Engineer: The target is the WAC domain of the putative ISWI chromatin-remodeling complex subunit YPL216W from Saccharomyces cerevisiae.

Target sequence: ETPWVIKESSERINDYDSDLKKLDFYKRDIFTCEISGKDGLSYFKALKSEEQHREKVRYLLPKELRKAIANFANFSPIRKVGHLVESAFQRFSNRFFIGDTVCLKTIQK

Starting minibinder: SPEDEGLPPSERRLREAFRRALRYFILELVIDEIVAAVEENPGEDPIEIVARKLEEYFSLAALAANVDSYEMLRRLENRLLFGVLHLLQ

Folding the sequences together gives this model.
Amino acid sequence: ETPWVIKESSERINDYDSDLKKLDFYKRDIFTCEISGKDGLSYFKALKSEEQHREKVRYLLPKELRKAIANFANFSPIRKVGHLVESAFQRFSNRFFIGDTVCLKTIQK
Amino acid sequence: SPEDEGLPPSERRLREAFRRALRYFILELVIDEIVAAVEENPGEDPIEIVARKLEEYFSLAALAANVDSYEMLRRLENRLLFGVLHLLQ
């Protein structure tokens, strides 16, 4: 087991563990753009797709809503991500109290 | 999803998009916490820190079996150096 080296990656780095399996893993088409839902992507294609679609998240989750979600998450006793996401969906998908109501009213119906 | 059945297609798409945005944002919050934990403990093995945090936020079965686990680990690896993904191997 090689130790981790923590640094920001911007291009090719020297692999301290030249594990052929790790290189092949990044080429597999098993990743999904978590924003658009497009699947069958390699590691870097999924990353690039998320960067390209980031504004959609900002549109769907305006700044004040993101602050509310972060507070909710920080003080929630729920630690499992799947349950936390579901809890947040129930709490925030029914938003009569947020100024950006068109999108959220549609979700409610 | 059972609660989405019977909704117009446009409403189902919007609910799905909102759910994806929530999941994405919450995962970013979790990822930020894990990165902070690694940075705050420079003398501790970062693999052990990540493993403890993953157990806190995910069941081990979900981590081992789920494509969503790979997506989360992909985002951690993008923020940290390579090697996190071997936790599922």
């Amino acid at each position: 087991e090689t130790p981790w080296v923590i640094k920001e990656s911007s291009e090719r780095i020297n692999d301290y563990d030249s594990d052929l399996k790790k290189l092949d893993f990044y080429k597999r088409d098993i990743f999904t753009c978590e924003i658009s839902g497009k699947d069958g992507l390699s590691y870097f294609k999924a990353l690039k797709s998320e960067e390209q679609h980031r504004e959609k998240v900002r549109y769907l989750l305006p700044k004040e809503l993101r602050k509310a979600i972060a507070n909710f998450a920080n003080f929630s006793p729920i630690r499992k991500v799947g349950h936390l996401v579901e809890s947040a969906f129930q709490r925030f998908s029914n938003r009569f109290f947020i100024g950006d109501t068109v999108c959220l009213k549609t979700i409610q119906k | 999803s059972p609660e989405d059945e019977g909704l117009p297609p446009s409403e189902r798409r919007l609910r799905e998009a909102f759910r994806r945005a929530l999941r994405y944002f919450i995962l970013e919050l979790v990822i930020d916490e894990i990165v902070a934990a690694v940075e705050e403990n420079p003398g501790e093995d970062p693999i052990e820190i990540v493993a403890r945090k993953l157990e806190e936020y995910f069941s081990l079965a979900a981590l081992a079996a789920n494509v969503d686990s790979y997506e989360m680990l992909r985002r951690l690896e993008n923020r940290l150096l390579f090697g996190v993904l071997h936790l599922l191997q």

All structures and binding outcomes discussed here are computed, not measured.

How does L22M/I47W/F58E/V67W compare with the starting binder?

Analyst: It is a predicted loss, so the start remains the running best. Met22 keeps the leucine's hydrophobic partners and adds target Leu61, and both tryptophans reach target Trp4. Glu58 gives up the phenylalanine's contact with target Val81, and the binder shifts. Losing that nonpolar contact may hurt, but no substitution is tested alone.

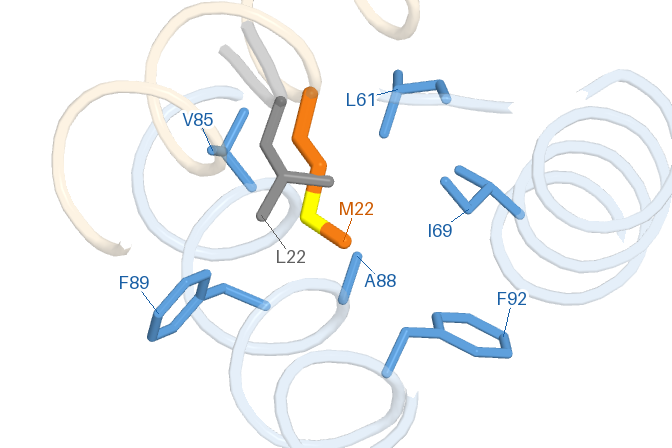
L22M near target Leu61, Ile69, Ala88 and Phe89, with the old side chain gray, the new one orange and target residues blue. Only one of the repeated predictions is pictured each time, with dashes for its possible hydrogen bonds; the text follows the consensus of the predictions, so the two can differ.

Engineer: What about L14A/F18V/L27E/Y57R?

Analyst: A predicted gain makes this the running best. Ala14 loses target Ile107, and Val18 keeps only target Phe89 from the phenylalanine's broad patch. Arg57 hydrogen-bonds to the backbone of target Ala73 and Ile78, while Glu27 sits near the like charge of target Glu34. These contacts hardly explain the gain; the smaller side chains may let the first helix settle better, since the binder moves.

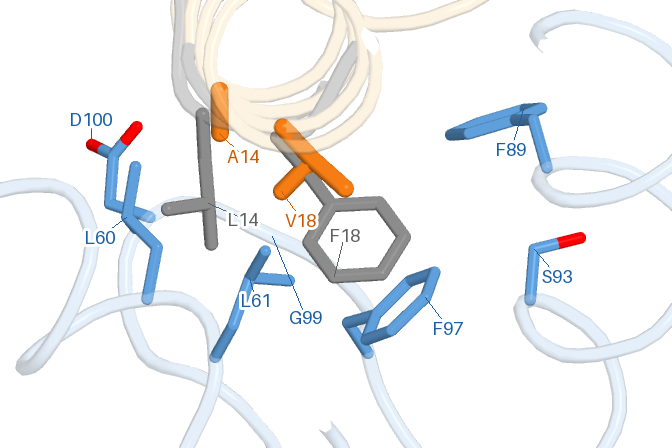
F18V and L14A, with target Leu60, Leu61, Phe89 and Phe97.

Engineer: And adding A21I/E71L/L81G/L85A?

Analyst: That is predicted to be slightly beneficial, and all four carry forward. Ile21 adds target Ile35 to the alanine's partners, Val57, Leu60 and Leu61. Leu71 trades a hydrogen bond to the target's Thr32 backbone for a place among its Phe31, Tyr43, Ala46 and Leu47. Both largely nonpolar patches plausibly suit aliphatic side chains, though the binder also repositions. Gly81 and Ala85 only graze the target.

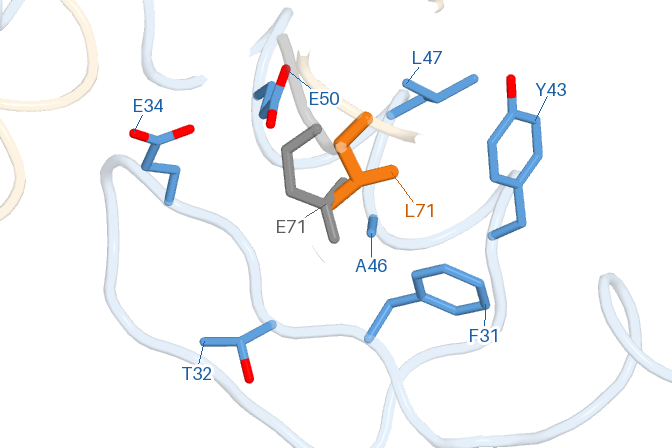
E71L beside target Phe31, Thr32, Tyr43, Ala46 and Leu47.

Engineer: What does Y24F do alone?

Analyst: It is predicted to be neutral, so Tyr24 stays. Removing the hydroxyl ends a hydrogen bond to target Arg54, but the ring still rests against target Ile35 and Val57. The ring apparently matters more than that bond.

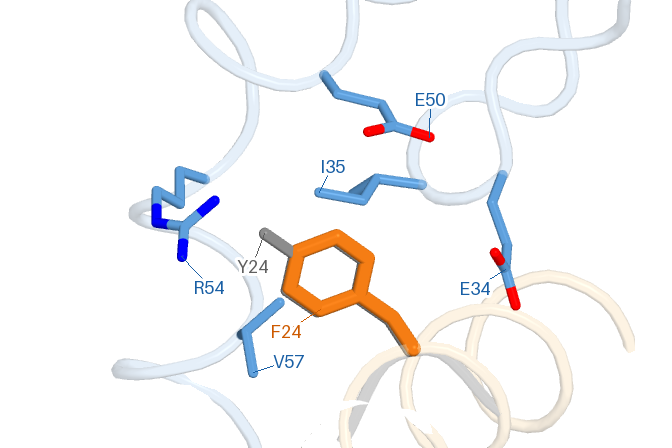
Y24F with target Ile35, Arg54 and Val57.

Engineer: How does A14T/L29I/L71Y/G81H fare?

Analyst: The predicted loss is large, and the mutant is dropped. Tyr71 gains a hydrogen bond to the target's Thr32 backbone but loses its Leu47. Thr14 touches target Thr101 instead of Gln108, Ile29 keeps target Ala70, and His81 bonds to target Ser9 and Ser10. Tyrosine may fit the leucine's site poorly, or the beta-branched Thr14 and Ile29 may strain their helix; the effects can't be separated.

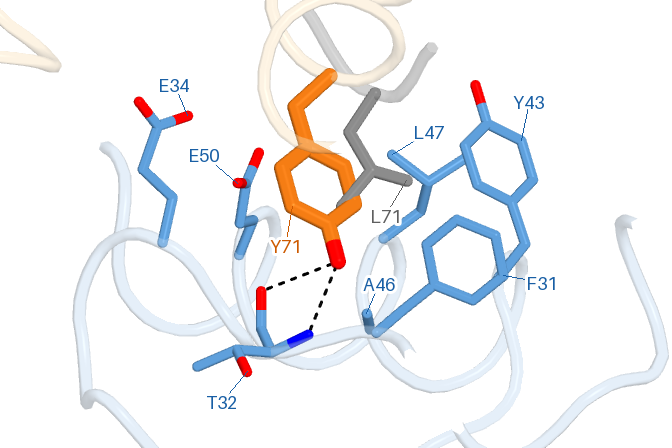
L71Y among target Phe31, Thr32, Tyr43 and Leu47.

Engineer: What happens with G83I?

Analyst: No real change is predicted, and Gly83 remains. Isoleucine lies against target Ile13 and Tyr16, where glycine only brushed Tyr16. Extra contact from this terminal loop seems to count for little.

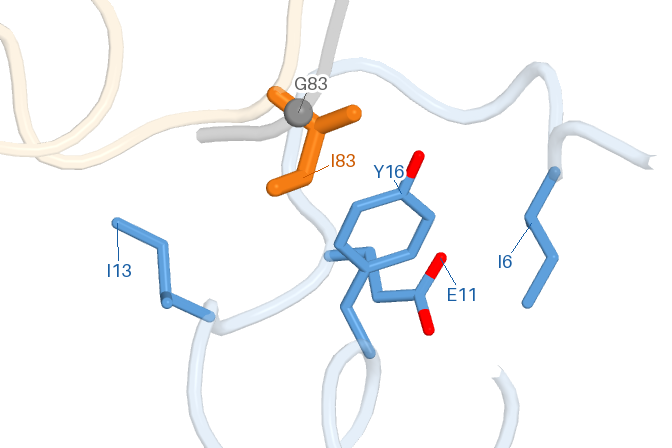
G83I near target Ile13 and Tyr16.

Engineer: And R20L/R23M/Y24N/E55A?

Analyst: It is computed to be strongly unfavorable, so the running best stands. Leu20 cannot make the arginine's hydrogen bonds to the backbone of target Ile35 and Ser36. Met23 retains only target Val85, Asn24 largely loses the ring's hold on target Ile35 and Val57, and Ala55 forfeits a salt bridge to target Arg79. Any of these could contribute.

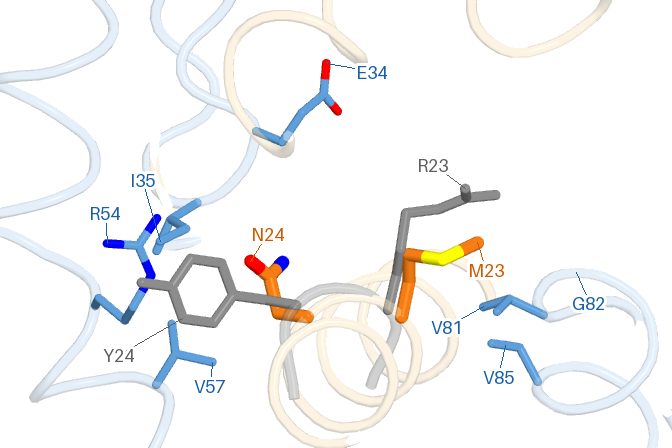
R23M and Y24N, with target Glu34, Ile35, Val57 and Val85.

Engineer: What is the effect of D68N?

Analyst: The predicted effect is slightly positive, and Asn68 joins the running best. Both side chains touch target Thr32 and hydrogen-bond to its backbone, so the local contacts don't explain it. Removing a negative charge near target Glu34 might help. Elsewhere, binder Leu22 picks up target Val85 and Ala88.

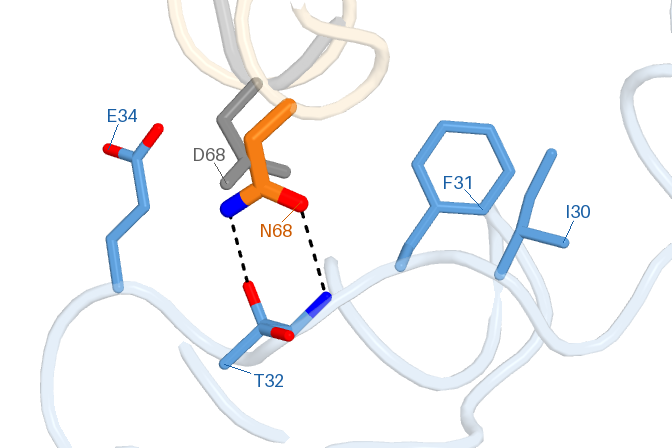
D68N beside target Phe31, Thr32 and Glu34.

Engineer: Where does R57Y/V67P/Y70F/G83K land?

Analyst: Level with the running best in the predictions, so it isn't kept. Tyr57 preserves the backbone-to-backbone hydrogen bond with target Val81, which needs no particular side chain. Pro67 meets the same target residues as valine: Phe25, Ile30 and Phe31. Phe70 loses target Tyr26, and Lys83 reaches target Tyr16.

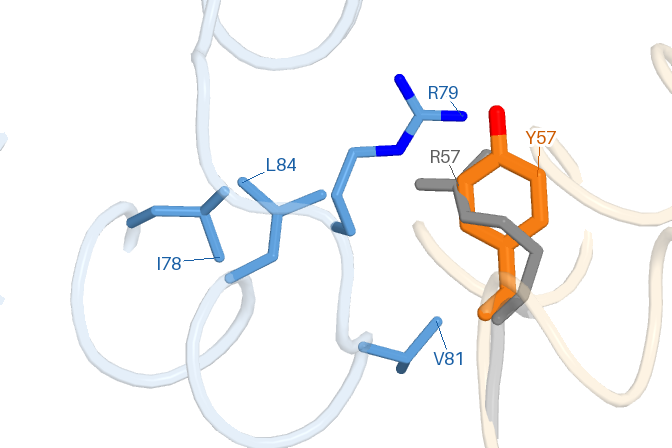
R57Y with target Ile78, Arg79, Val81 and Leu84.

Engineer: What about A17E/E27Q/R57Y/Y70L?

Analyst: This is also predicted to be neutral and is set aside. Glu17 swaps contact with target Ile107 for a salt bridge to target Lys56, but approaches the target's acidic Asp100. Gln27 removes the like-charge pairing with target Glu34, Tyr57 again holds the backbone bond, and Leu70 adds target Phe31. The changes may be small or may cancel.

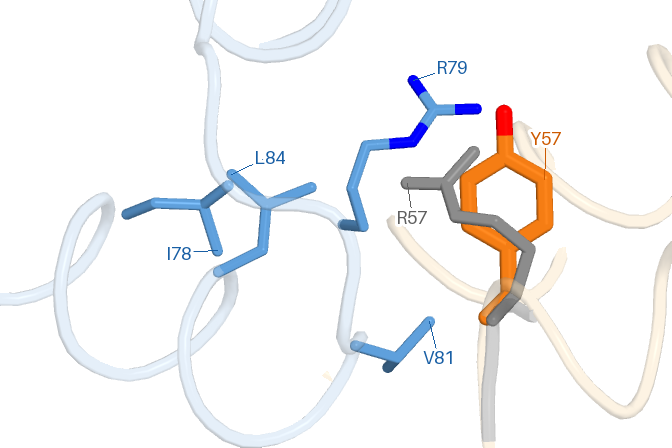
R57Y alongside target Arg79 and Val81.

Engineer: And A17E/V18A/S59G/Y70F?

Analyst: Predicted binding is about the same, so nothing carries forward. Glu17 again pairs with target Lys56, and Ala18 keeps the valine's partners, target Phe89 and Phe96, while adding Phe97. Gly59, like serine, just skims target Lys80, and Phe70 again loses target Tyr26. A small side chain seems sufficient at binder position 18.

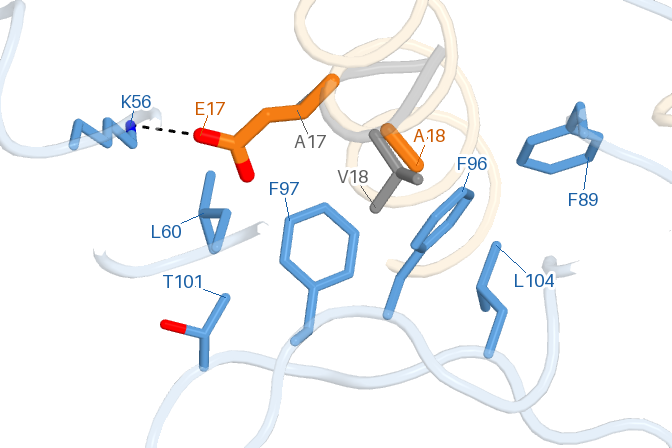
V18A and A17E, with target Lys56, Phe89, Phe96 and Phe97.

Engineer: How does S10Q/R19I/L80F/A85F compare?

Analyst: It is computed to be neutral, leaving the running best unchanged. Ile19 loses the arginine's salt bridge to target Glu86 but stays against target Phe89, suggesting the bridge is dispensable. Gln10 loses a backbone hydrogen bond to target Gln108, Phe80 remains peripheral, and Phe85 leans on target Tyr16.

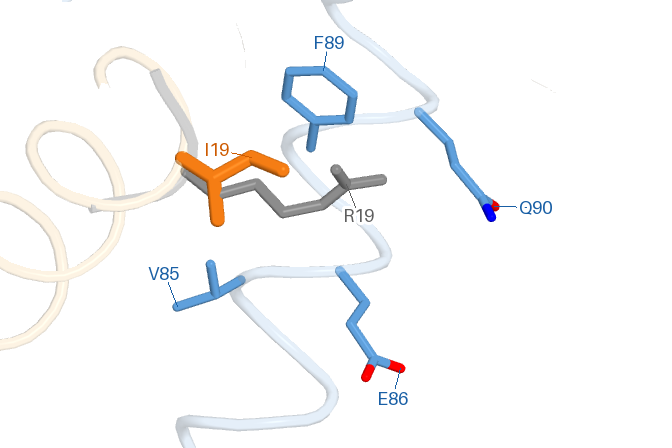
R19I near target Glu86 and Phe89.

Engineer: What does E56S do?

Analyst: Neither gain nor loss is predicted, and Glu56 stays. Serine replaces the salt bridge to target Arg79 with a hydrogen bond, and the backbone bond to target Lys80 persists. An uncharged polar group appears to serve equally well.

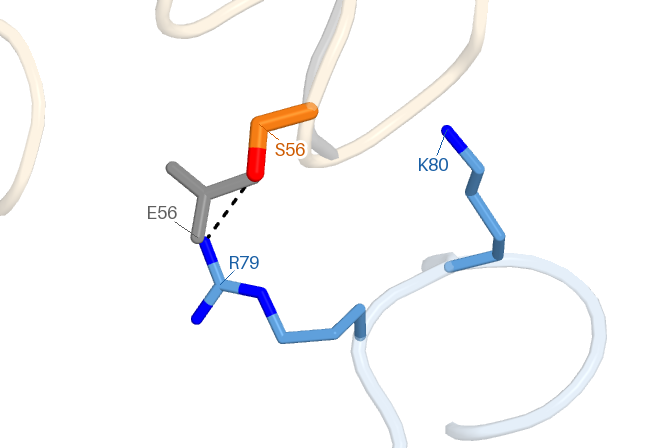
E56S with target Arg79 and Lys80.

Engineer: And Y24W?

Analyst: The predicted effect is negligible, so tyrosine is retained. Tryptophan still covers target Ile35 and Val57, and touches target Arg54 in place of Glu34. Together with Y24F, this suggests the site accepts aromatic rings of different sizes.

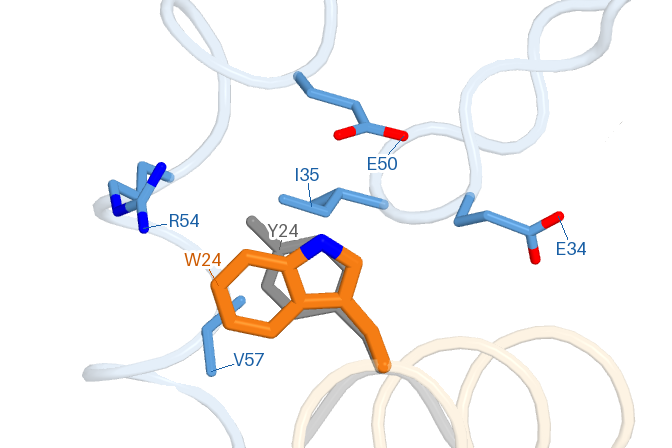
Y24W among target Glu34, Ile35, Arg54 and Val57.

Engineer: What comes of L22Y/E77M/G81E/F82E?

Analyst: It is predicted to be deleterious and isn't adopted. Tyr22 gains target Leu61 and Leu65 but loses Val85 and Phe96 as the binder shifts. Met77 drops a hydrogen bond to target Tyr16, Glu81 bonds to target Asn14 instead of Arg12, and Glu82 loses the phenylalanine's contact with target Trp4. Leucine may fit position 22 better than tyrosine or methionine, though neither is tested alone.

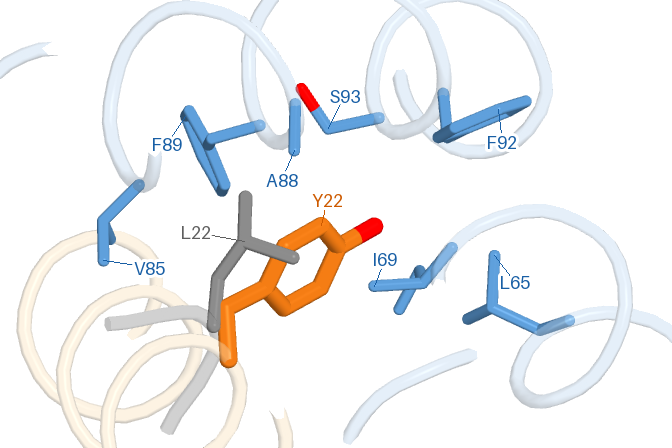
L22Y near target Leu65, Ile69, Val85 and Phe89.

Engineer: Which design is best overall?

Analyst: The one combining L14A/F18V/L27E/Y57R, A21I/E71L/L81G/L85A and D68N. It shows a large predicted gain over the start, and its interface is modelled with confidence.

Final sequence: SPEDEGLPPSERRAREAVRRILRYFIEELVIDEIVAAVEENPGEDPIEIVARKLEERFSLAALAANVNSYLMLRRLENRLGFGVAHLLQ

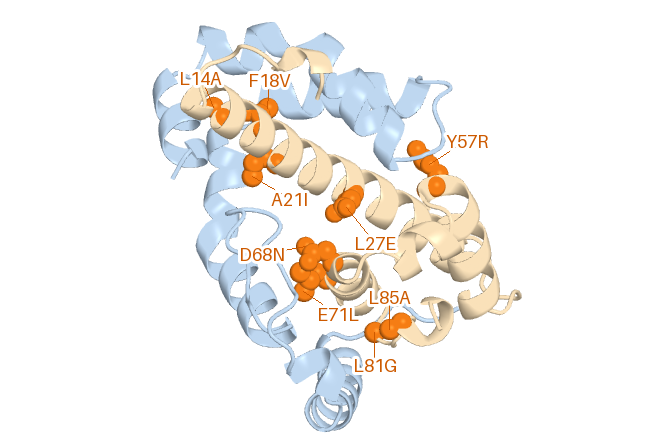
The final complex, with the target pale blue, the binder pale orange and side chains that differ from the start as orange spheres.

Engineer: What does this target want from a binder?

Analyst: The predictions favor a hydrophobic face on the binder's first helix. There, Ile21 and an aromatic residue at 24 cover target Ile35 and Val57, while binder Leu22, Phe25 and Ile26 occupy the surface formed by target Leu61, Ile69, Val85 and Phe89. Small side chains suffice at binder positions 14 and 18, and Arg20 supplies a hydrogen bond to the target's Ser36 backbone.

Binder residues 55 to 57 hold the target's Arg79 to Val81 stretch largely through backbone hydrogen bonds, tolerating serine at 56 and tyrosine at 57. On the binder's fourth helix, the favored design places nonpolar Val67 and Leu71 around target Phe31, with asparagine slightly preferred to aspartate at 68.

The predictions argue against stripping binder Arg20, Arg23, Tyr24 and Glu55 together. They also suggest caution with replacing Leu22, or with glutamate at 58 or tyrosine at 71, though each appears only alongside other substitutions. Added bulk at 83 or 85 and a new salt bridge from 17 bring no predicted benefit in these mutants.